A histidine on a helix of the target, a putative microplusin from Ixodes ticks, lay at the heart of the site studied here, with nonpolar side chains on one side and a proline among acidic residues on the other. The binder was an antibody Fv. All structures and outcomes described here came from computation, and none from experiment.

Target sequence: MKALLFTMTALLLCYSSVSLDYCELEYPDLHKWAVCVGLHSSVNLRTRILEVGKTLSCRNFLCTFGKFCLEGSPDMVLPVHFTAERIAELVTLWKECNLGN

Starting design: VH: QVQLVQSGAEVKKPGASVKVSCKASGYTTTDSAISWVRQAPGQGIEWMGWILFKLDFPNYAQKVQGRVTMTTDRSTSTAYMDLRSLRSDDTAVYYCARDYYPFKKKSAAHFLMDVWGQGTTVTVSS VL: DVVMTQSPLSLPVTLGQPASISCRSSQSLQSRKGTTYLNWFQQRPGQSPRRLIYKGSNRDSGVPDRFSGSGSGTDFTLKISRVEAEDVGFYYCMQDFQFPPTFGGGTKVEIK

Co-folded model of the target and the binder:
Amino acid sequence: MKALLFTMTALLLCYSSVSLDYCELEYPDLHKWAVCVGLHSSVNLRTRILEVGKTLSCRNFLCTFGKFCLEGSPDMVLPVHFTAERIAELVTLWKECNLGN
Amino acid sequence: QVQLVQSGAEVKKPGASVKVSCKASGYTTTDSAISWVRQAPGQGIEWMGWILFKLDFPNYAQKVQGRVTMTTDRSTSTAYMDLRSLRSDDTAVYYCARDYYPFKKKSAAHFLMDVWGQGTTVTVSS
Amino acid sequence: DVVMTQSPLSLPVTLGQPASISCRSSQSLQSRKGTTYLNWFQQRPGQSPRRLIYKGSNRDSGVPDRFSGSGSGTDFTLKISRVEAEDVGFYYCMQDFQFPPTFGGGTKVEIK
């Protein structure tokens, strides 16, 4: 409860200053995002994404991020599954993955 | 020079399995995936699935789901496609092709199936 | 799955003359940013496929300039301005807008 509330508060502050909206991506770019996160995430973040993906019956990150979009917007869904540190890494990867926009 | 070299031709009986290898060289293989496609005699090209080199993250076409396993060996830069419970309509030339995803590189996204292996003929006959 | 339909199935051509191959998709392959996710492949007799054109109209490295791709939305064309003997073989369009990638049925180009 306390850690979840803190994580949601930290995410709201981070999200207001940096846009992370992979749900607005068309499929080719969502595919690239999922692949890039799979290839370049830290072991800590990658392990957590794999754990969440298993609960969603997903075998890859494309499936996992796609199902997150069915749950809701990234600012509401990511804090349910990730710590603020992991979300900050996702924000960094969002910038670094260079989706060809 | 980017190169994909596949294992040699195979002749199999119905019900058997085949494992095709695809050795990659000339580029950073851990930034890539391998797509597997097949082409039956006189037929078009059918995509079978795809796997990331670094993470062993396969994704299979629905038509072959349950009969195929795709793996990689990063130490030898080799991808594998194992097709089980073979049927006569699995007779085809099987190709691997590279999907390349360079990190931090701007706007140069021409990555899907840009380099192909030479093909591996698999014949399934009774 | 996105259905890709090619025409003609067989295209006999005279050396030195132009050739044109059509490809139609069951849905638009154009992104909101204007990117076209349509590719063309050549397969010479006894060889593996080779990518000629990516993103609708971009020639791959080493592809002769007699090859050009055009079209948008759902209708696409591969043109060969002057056919040479080495152009004999099969040509395939492929979409990579939506998973899984899908290919057209192919067009056989042969010299009459």
């Amino acid at each position: 409860m306390k850690a979840l509330l803190f994580t949601m508060t930290a995410l709201l502050l981070c999200y207001s200053s940096v846009s992370l909206d992979y749900c607005e991506l068309e499929y080719p770019d969502l595919h690239k995002w999922a692949v890039c996160v799979g290839l370049h995430s830290s072991v800590n973040l990658r392990t957590r994404i794999l754990e969440v993906g298993k609960t969603l019956s997903c075998r890859n990150f494309l499936c996992t991020f796609g199902k997150f979009c069915l749950e809701g917007s990234p600012d509401m869904v990511l804090p349910v599954h990730f710590t603020a540190e992991r979300i900050a890494e996702l924000v960094t990867l969002w910038k670094e993955c260079n989706l060809g926009n | 020079q980017v190169q994909l070299v596949q294992s040699g031709a195979e002749v199999k009986k119905p019900g058997a399995s085949v494992k095709v290898s695809c050795k990659a060289s000339g580029y950073t293989t851990t930034d890539s995936a391998i797509s597997w496609v097949r082409q039956a005699p006189g037929q078009g090209i059918e995509w079978m699935g795809w796997i990331l080199f670094k993470l062993d993250f396969p994704n299979y076409a629905q038509k072959v789901q349950g009969r195929v396993t795709m793996t990689t060996d990063r130490s030898t830069s080799t991808a594998y496609m194992d097709l089980r419970s073979l049927r006569s309509d699995d007779t085809a030339v099987y190709y691997c092709a590279r999907d390349y995803y360079p990190f931090k590189k701007k706007s140069a996204a021409h990555f899907l199936m840009d380099v192909w292996g030479q093909g591996t003929t698999v014949t399934v006959s009774s | 799955d996105v259905v890709m339909t090619q025409s003609p199935l067989s295209l006999p051509v005279t050396l030195g003359q132009p050739a044109s191959i059509s490809c139609r998709s069951s849905q638009s392959l154009q992104s909101r940013k204007g990117t076209t996710y349509l590719n063309w492949f050549q397969q010479r007799p006894g060889q593996s496929p080779r990518r000629l054109i990516y993103k609708g109209s971009n020639r791959d490295s080493g592809v002769p300039d007699r090859f050009s791709g055009s079209g948008s939305g759902t209708d696409f064309t591969l043109k060969i301005s002057r056919v040479e003997a080495e152009d004999v073989g099969f040509y395939y369009c492929m979409q990579d807008f939506q998973f899984p990638p899908t290919f057209g049925g192919g067009t056989k180009v042969e010299i009459k």

Numbering ran sequentially along each chain. Antibody residues are marked VH or VL, and unmarked residues belong to the target. Each mutant was made from, and compared with, the best design so far, called the working design.

VH Ser107Ile changed a CDR-H3 residue that only grazed Asn98. The mutant was predicted to bind about as tightly as the working design and was not kept. Its backbone formed a hydrogen bond to Asn98, but the larger side chain found nothing to rest against.

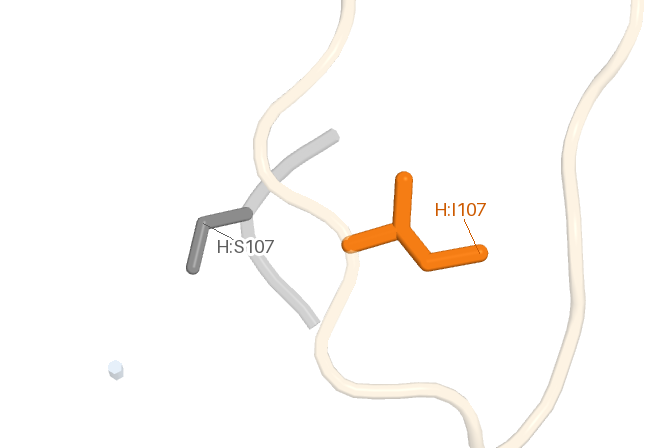
VH Ser107Ile, with no target residue near enough to draw; close-ups show the old side chain in gray, the new one in orange and target residues in blue. Throughout, dashed lines are the polar contacts of just the one model drawn; the text counts only contacts that most of the models share.

VH Ser107Asp put a negative charge at the same position beside Asn98. Predicted binding was again essentially unchanged. The aspartate made no lasting contact, and the tolerance of both a nonpolar and a charged side chain suggested that this position contributed little.

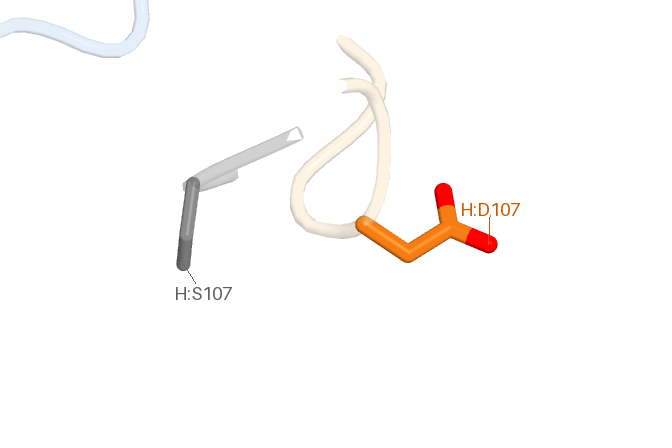
VH Ser107Asp, with the earlier binder laid onto the new pose and no target residue near enough to draw.

VH Tyr101Phe removed the hydroxyl from a CDR-H3 ring that hydrogen-bonded to His31 and lay against Val35. This mutant was predicted to bind more weakly. The ring still met Val35, so the missing bond to His31 was the likely cause.

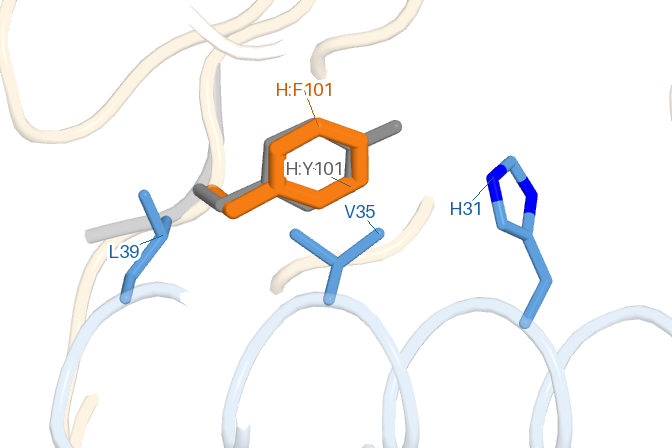
VH Tyr101Phe with His31, Val35 and Leu39.

VH Leu52Arg replaced a CDR-H2 leucine that rested on Leu39. The prediction was for far weaker binding, and no reliable pose emerged. A long, charged side chain was probably a poor match for this nonpolar face of the helix.

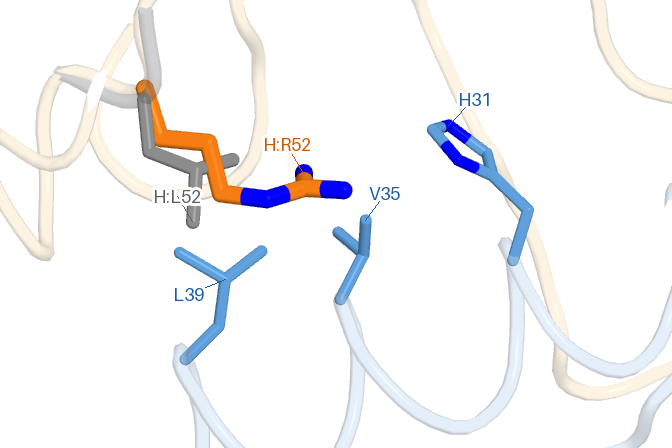
VH Leu52Arg, laid onto the earlier design's pose, with His31, Val35 and Leu39.

In CDR-L1, VL Tyr37Val exchanged a ring lying against Pro28 for a small branched side chain. The mutant was predicted to bind more weakly. Valine still reached Pro28, but presumably covered it less well, since aromatic faces stack favorably on proline.

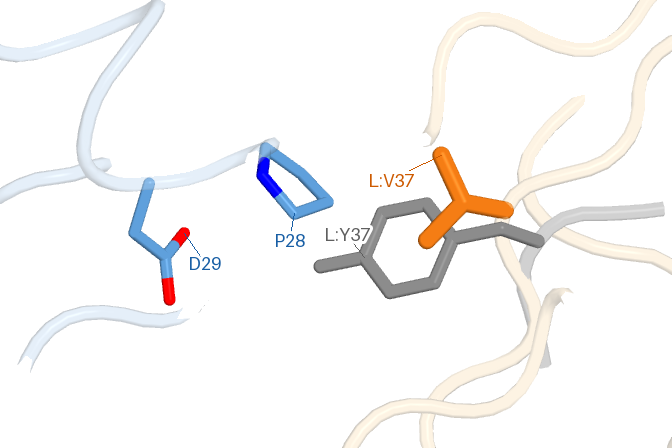
VL Tyr37Val with Pro28 and Asp29.

VH Phe103His altered the CDR-H3 ring that nestled among Cys36, His40, Glu96 and Cys97. Much weaker binding was predicted, and the complex could not be modelled with confidence. Histidine is smaller and more polar, and it may have been too costly to bury between the two cysteines.

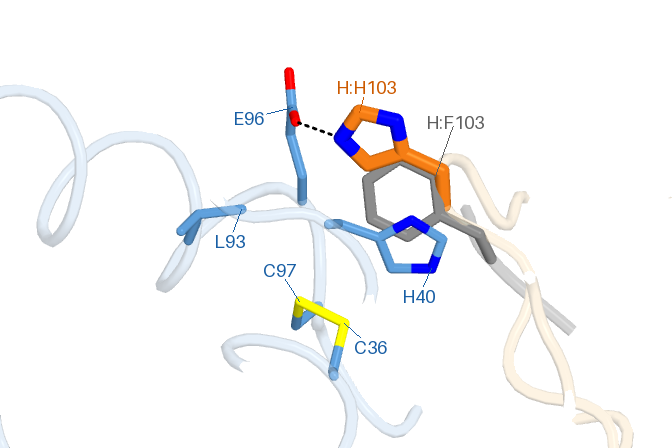
VH Phe103His with Cys36, His40, Leu93, Glu96 and Cys97.

VL Tyr37Arg put a positive charge in place of the ring on Pro28. This mutant was predicted to bind far more weakly and had no dependable pose. Although Asp29 lay nearby as a possible partner, the result, like that for valine, pointed to a need for an aromatic surface.

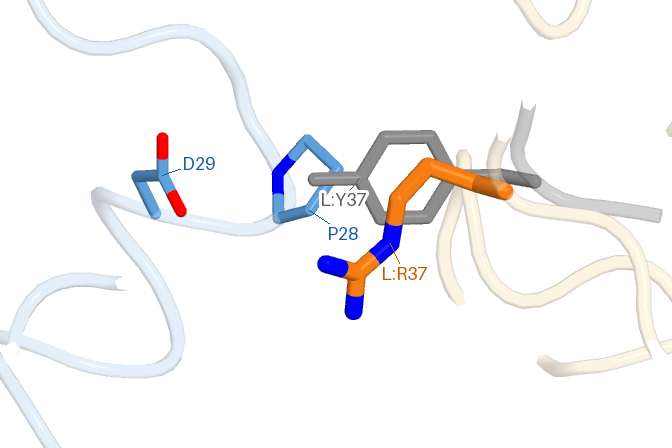
VL Tyr37Arg with Pro28 and Asp29.

VH Tyr101Arg replaced the tyrosine that engaged His31 and Val35. Predicted binding fell sharply, and the placement of the antibody became uncertain. Arginine can donate hydrogen bonds, but it lacked the ring and would have brought a positive charge close to Lys32, either of which could have mattered.

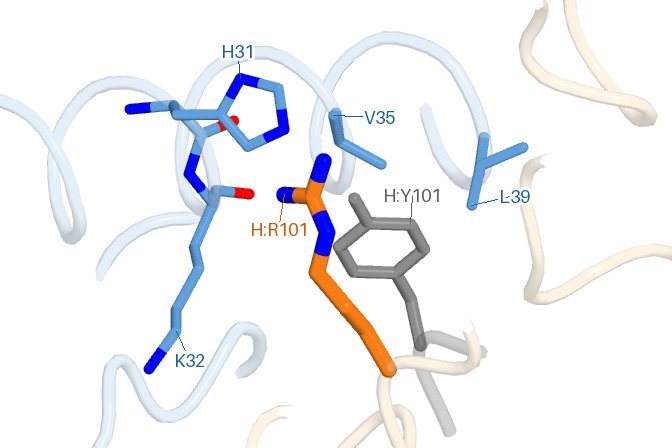
VH Tyr101Arg, laid onto the earlier design's pose, with His31, Lys32, Val35 and Leu39.

VL Lys33His changed a CDR-L1 lysine that made only glancing contact with Glu26, Asp29 and Asn101. The mutant was predicted to bind much more weakly, with no trustworthy pose. Such light contacts did not explain so large a loss, though the lysine's charge may have complemented the acidic surroundings.

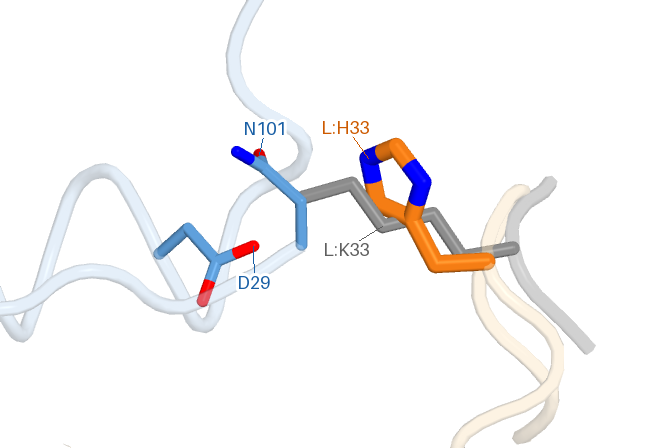
VL Lys33His with Asp29 and Asn101.

VH Ala109Asp added a carboxylate to CDR-H3 where the alanine had just brushed Lys32. This mutant was predicted to bind more tightly and became the working design. The aspartate made no persistent target contact, so the contacts left the gain unexplained. Longer-range attraction to Lys32 was one possibility.

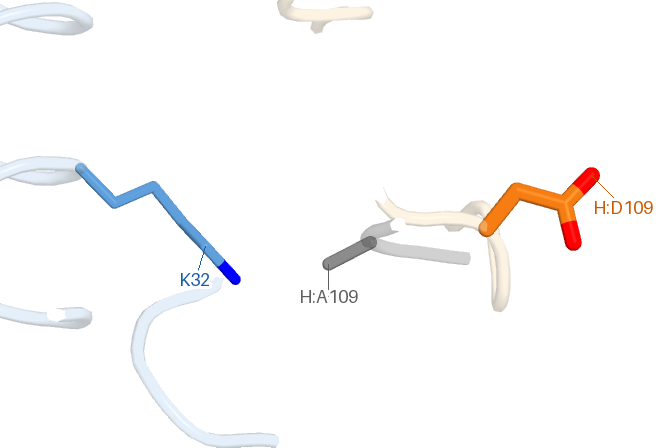
VH Ala109Asp with Lys32.

VH Leu52Ser shortened the side chain resting on Leu39 and made it polar. Far weaker binding was predicted. Serine scarcely reached Leu39, and the hydrogen bonds from VH Tyr101 to His31 and from the VH Pro58 backbone to Asn60 disappeared. New contacts, including a bond from VL Tyr37 to Asp29, did not compensate. The leucine probably helped seat its neighbors as well as covering the helix.

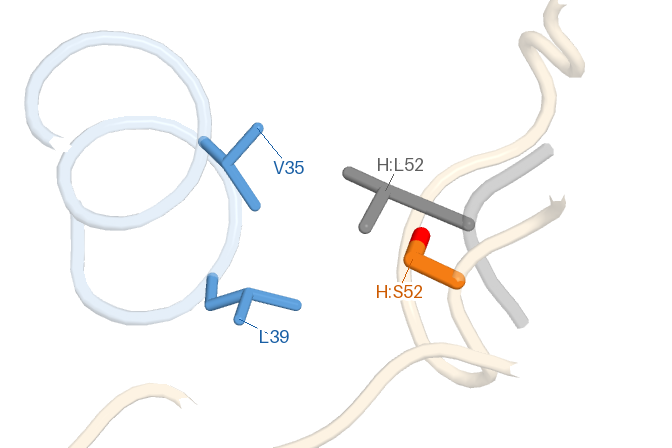
VH Leu52Ser with Val35 and Leu39.

In CDR-L3, VL Phe99Asp replaced a ring that leaned on Tyr27. The mutant was predicted to bind about equally well, and the edit was not carried forward. Aspartate stayed against Tyr27 and hydrogen-bonded to it, while VH Lys104 gained a backbone bond with Glu96. These polar contacts may have offset the loss of the ring.

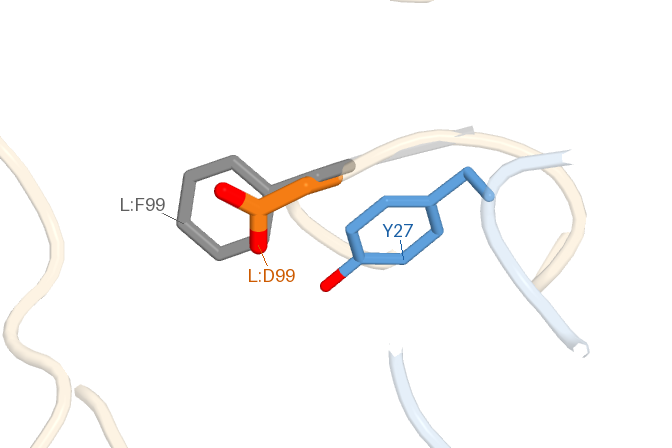
VL Phe99Asp with Tyr27.

VH Leu52Tyr enlarged the residue facing Leu39. This mutant was predicted to bind more weakly. The new ring lay against His31 and Val35 and hydrogen-bonded to His31, while VH Tyr101 lost its own bond to that histidine and VH Trp50 lost Val35. Tyrosine apparently displaced existing contacts, and with the arginine and serine results this favored a medium-sized nonpolar side chain.

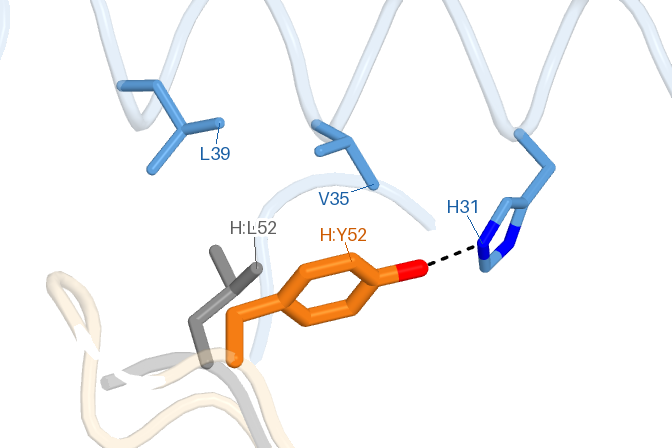
VH Leu52Tyr with His31, Val35 and Leu39.

VH Trp50Thr removed the CDR-H2 indole that covered His31 and Val35. Weaker binding was predicted. Threonine held no stable contact, and the surrounding interface shifted: VL Phe99 met His31, while VH Phe57 left Ala34 and VH Pro58 lost its bond to Asn60. The indole's bulk was probably needed to reach the helix.

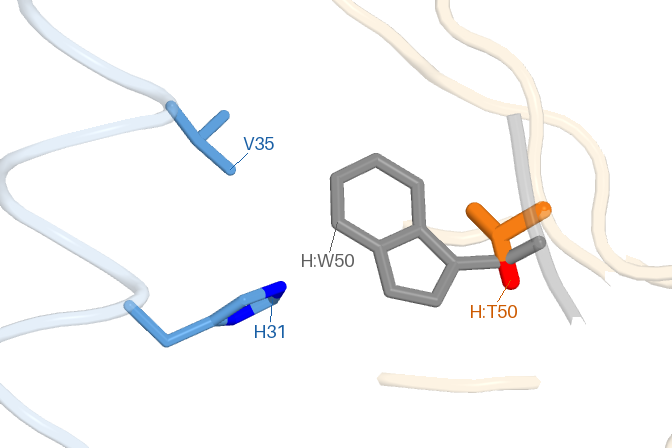
VH Trp50Thr with His31 and Val35.

VL Arg32Gly stripped the side chain from a CDR-L1 residue that lay along Glu26, formed a salt bridge with it and hydrogen-bonded to the Glu24 backbone. The mutant was predicted to bind more weakly. Only its backbone bond to Glu26 survived, which suggested that the side chain's grip on this acidic stretch mattered.

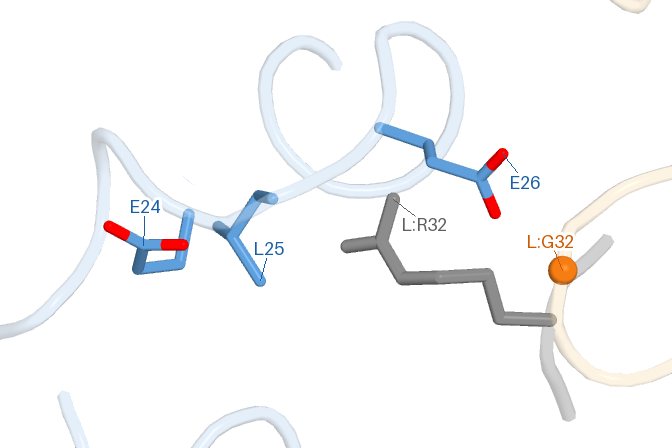
VL Arg32Gly with Glu24, Leu25 and Glu26.

VL Phe97Leu changed a CDR-L3 ring that spanned Glu26 and Pro28. Here too the prediction was for weaker binding. Leucine kept Pro28 but no longer met Glu26, so nonpolar character without the ring's breadth seemed insufficient.

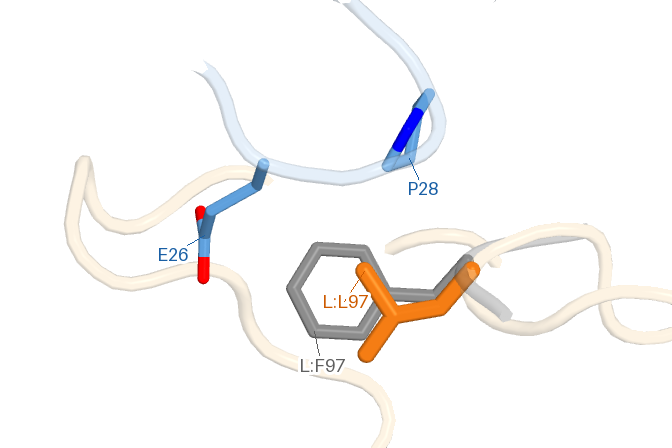
VL Phe97Leu with Glu26 and Pro28.

VH Pro58Lys altered a CDR-H2 residue whose backbone hydrogen-bonded to Asn60. Predicted binding stayed about level, and the working design was retained. The bond persisted and VH Phe57 gained contact with Val35. A contact made through the backbone presumably depended little on the side chain.

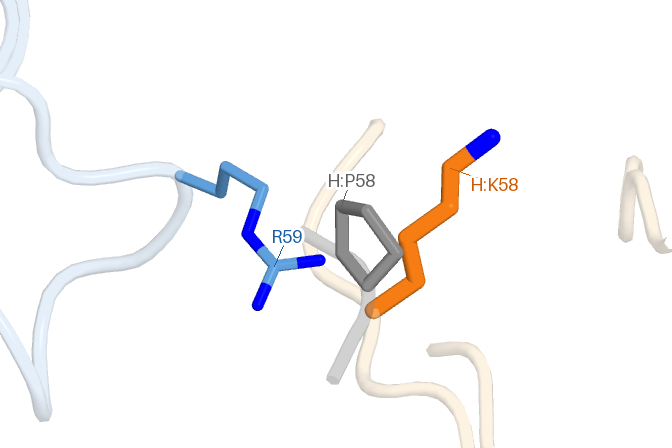
VH Pro58Lys with Arg59.

VH Asn59Met replaced a polar CDR-H2 residue that only skimmed Tyr27, Asn60 and Leu62. The mutant was predicted to bind more tightly and was adopted. Methionine settled against Leu62, probably because its longer, flexible side chain could reach a nonpolar surface that asparagine had left largely unused.

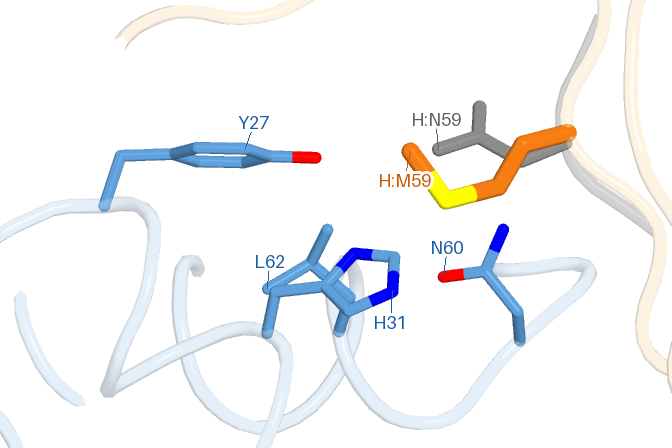
VH Asn59Met with Tyr27, His31, Asn60 and Leu62.

The best design overall was therefore VH Ala109Asp + VH Asn59Met. It was predicted to bind far more tightly than the starting design, although confidence in its modelled interface was only moderate.

Final design: VH: QVQLVQSGAEVKKPGASVKVSCKASGYTTTDSAISWVRQAPGQGIEWMGWILFKLDFPMYAQKVQGRVTMTTDRSTSTAYMDLRSLRSDDTAVYYCARDYYPFKKKSADHFLMDVWGQGTTVTVSS VL: DVVMTQSPLSLPVTLGQPASISCRSSQSLQSRKGTTYLNWFQQRPGQSPRRLIYKGSNRDSGVPDRFSGSGSGTDFTLKISRVEAEDVGFYYCMQDFQFPPTFGGGTKVEIK

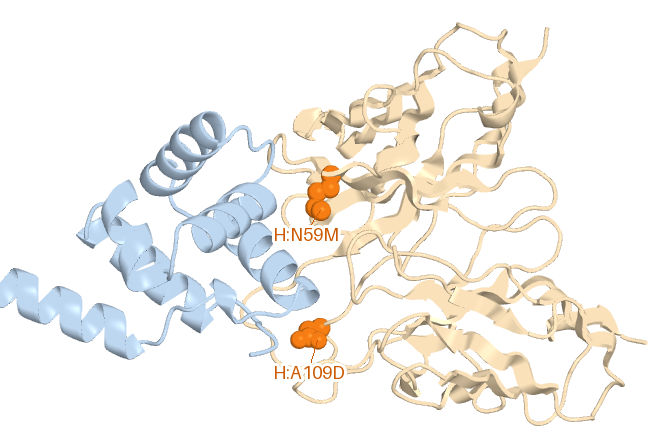
The final complex, with the target in pale blue, the binder in pale orange and the side chains that differ from the start as orange spheres.

Overall, the predictions favored close, largely nonpolar coverage of the helix bearing His31, Val35 and Leu39. This came from a large aromatic residue at VH 50, a leucine at VH 52 and a tyrosine at VH 101 whose hydroxyl bonded to His31. The patch around Cys36 and Cys97 preferred phenylalanine at VH 103, and Pro28 preferred aromatic rings at VL 37 and VL 97. The neighboring acidic stretch suited arginine at VL 32 and lysine at VL 33, which in the final model bonded to the Gly100 backbone.

The predicted gains came at positions that had hardly engaged the target, with a longer nonpolar side chain at VH 59 reaching Leu62 and an acidic one at VH 109 near Lys32. VH 58, VH 107 and VL 99 tolerated the edits tried. The predictions argued against shrinking the rings at VH 50, VL 37 and VL 97, placing arginine at VH 52, VH 101 or VL 37, making VH 52 or VH 103 more polar, and disturbing the bond between VH Tyr101 and His31.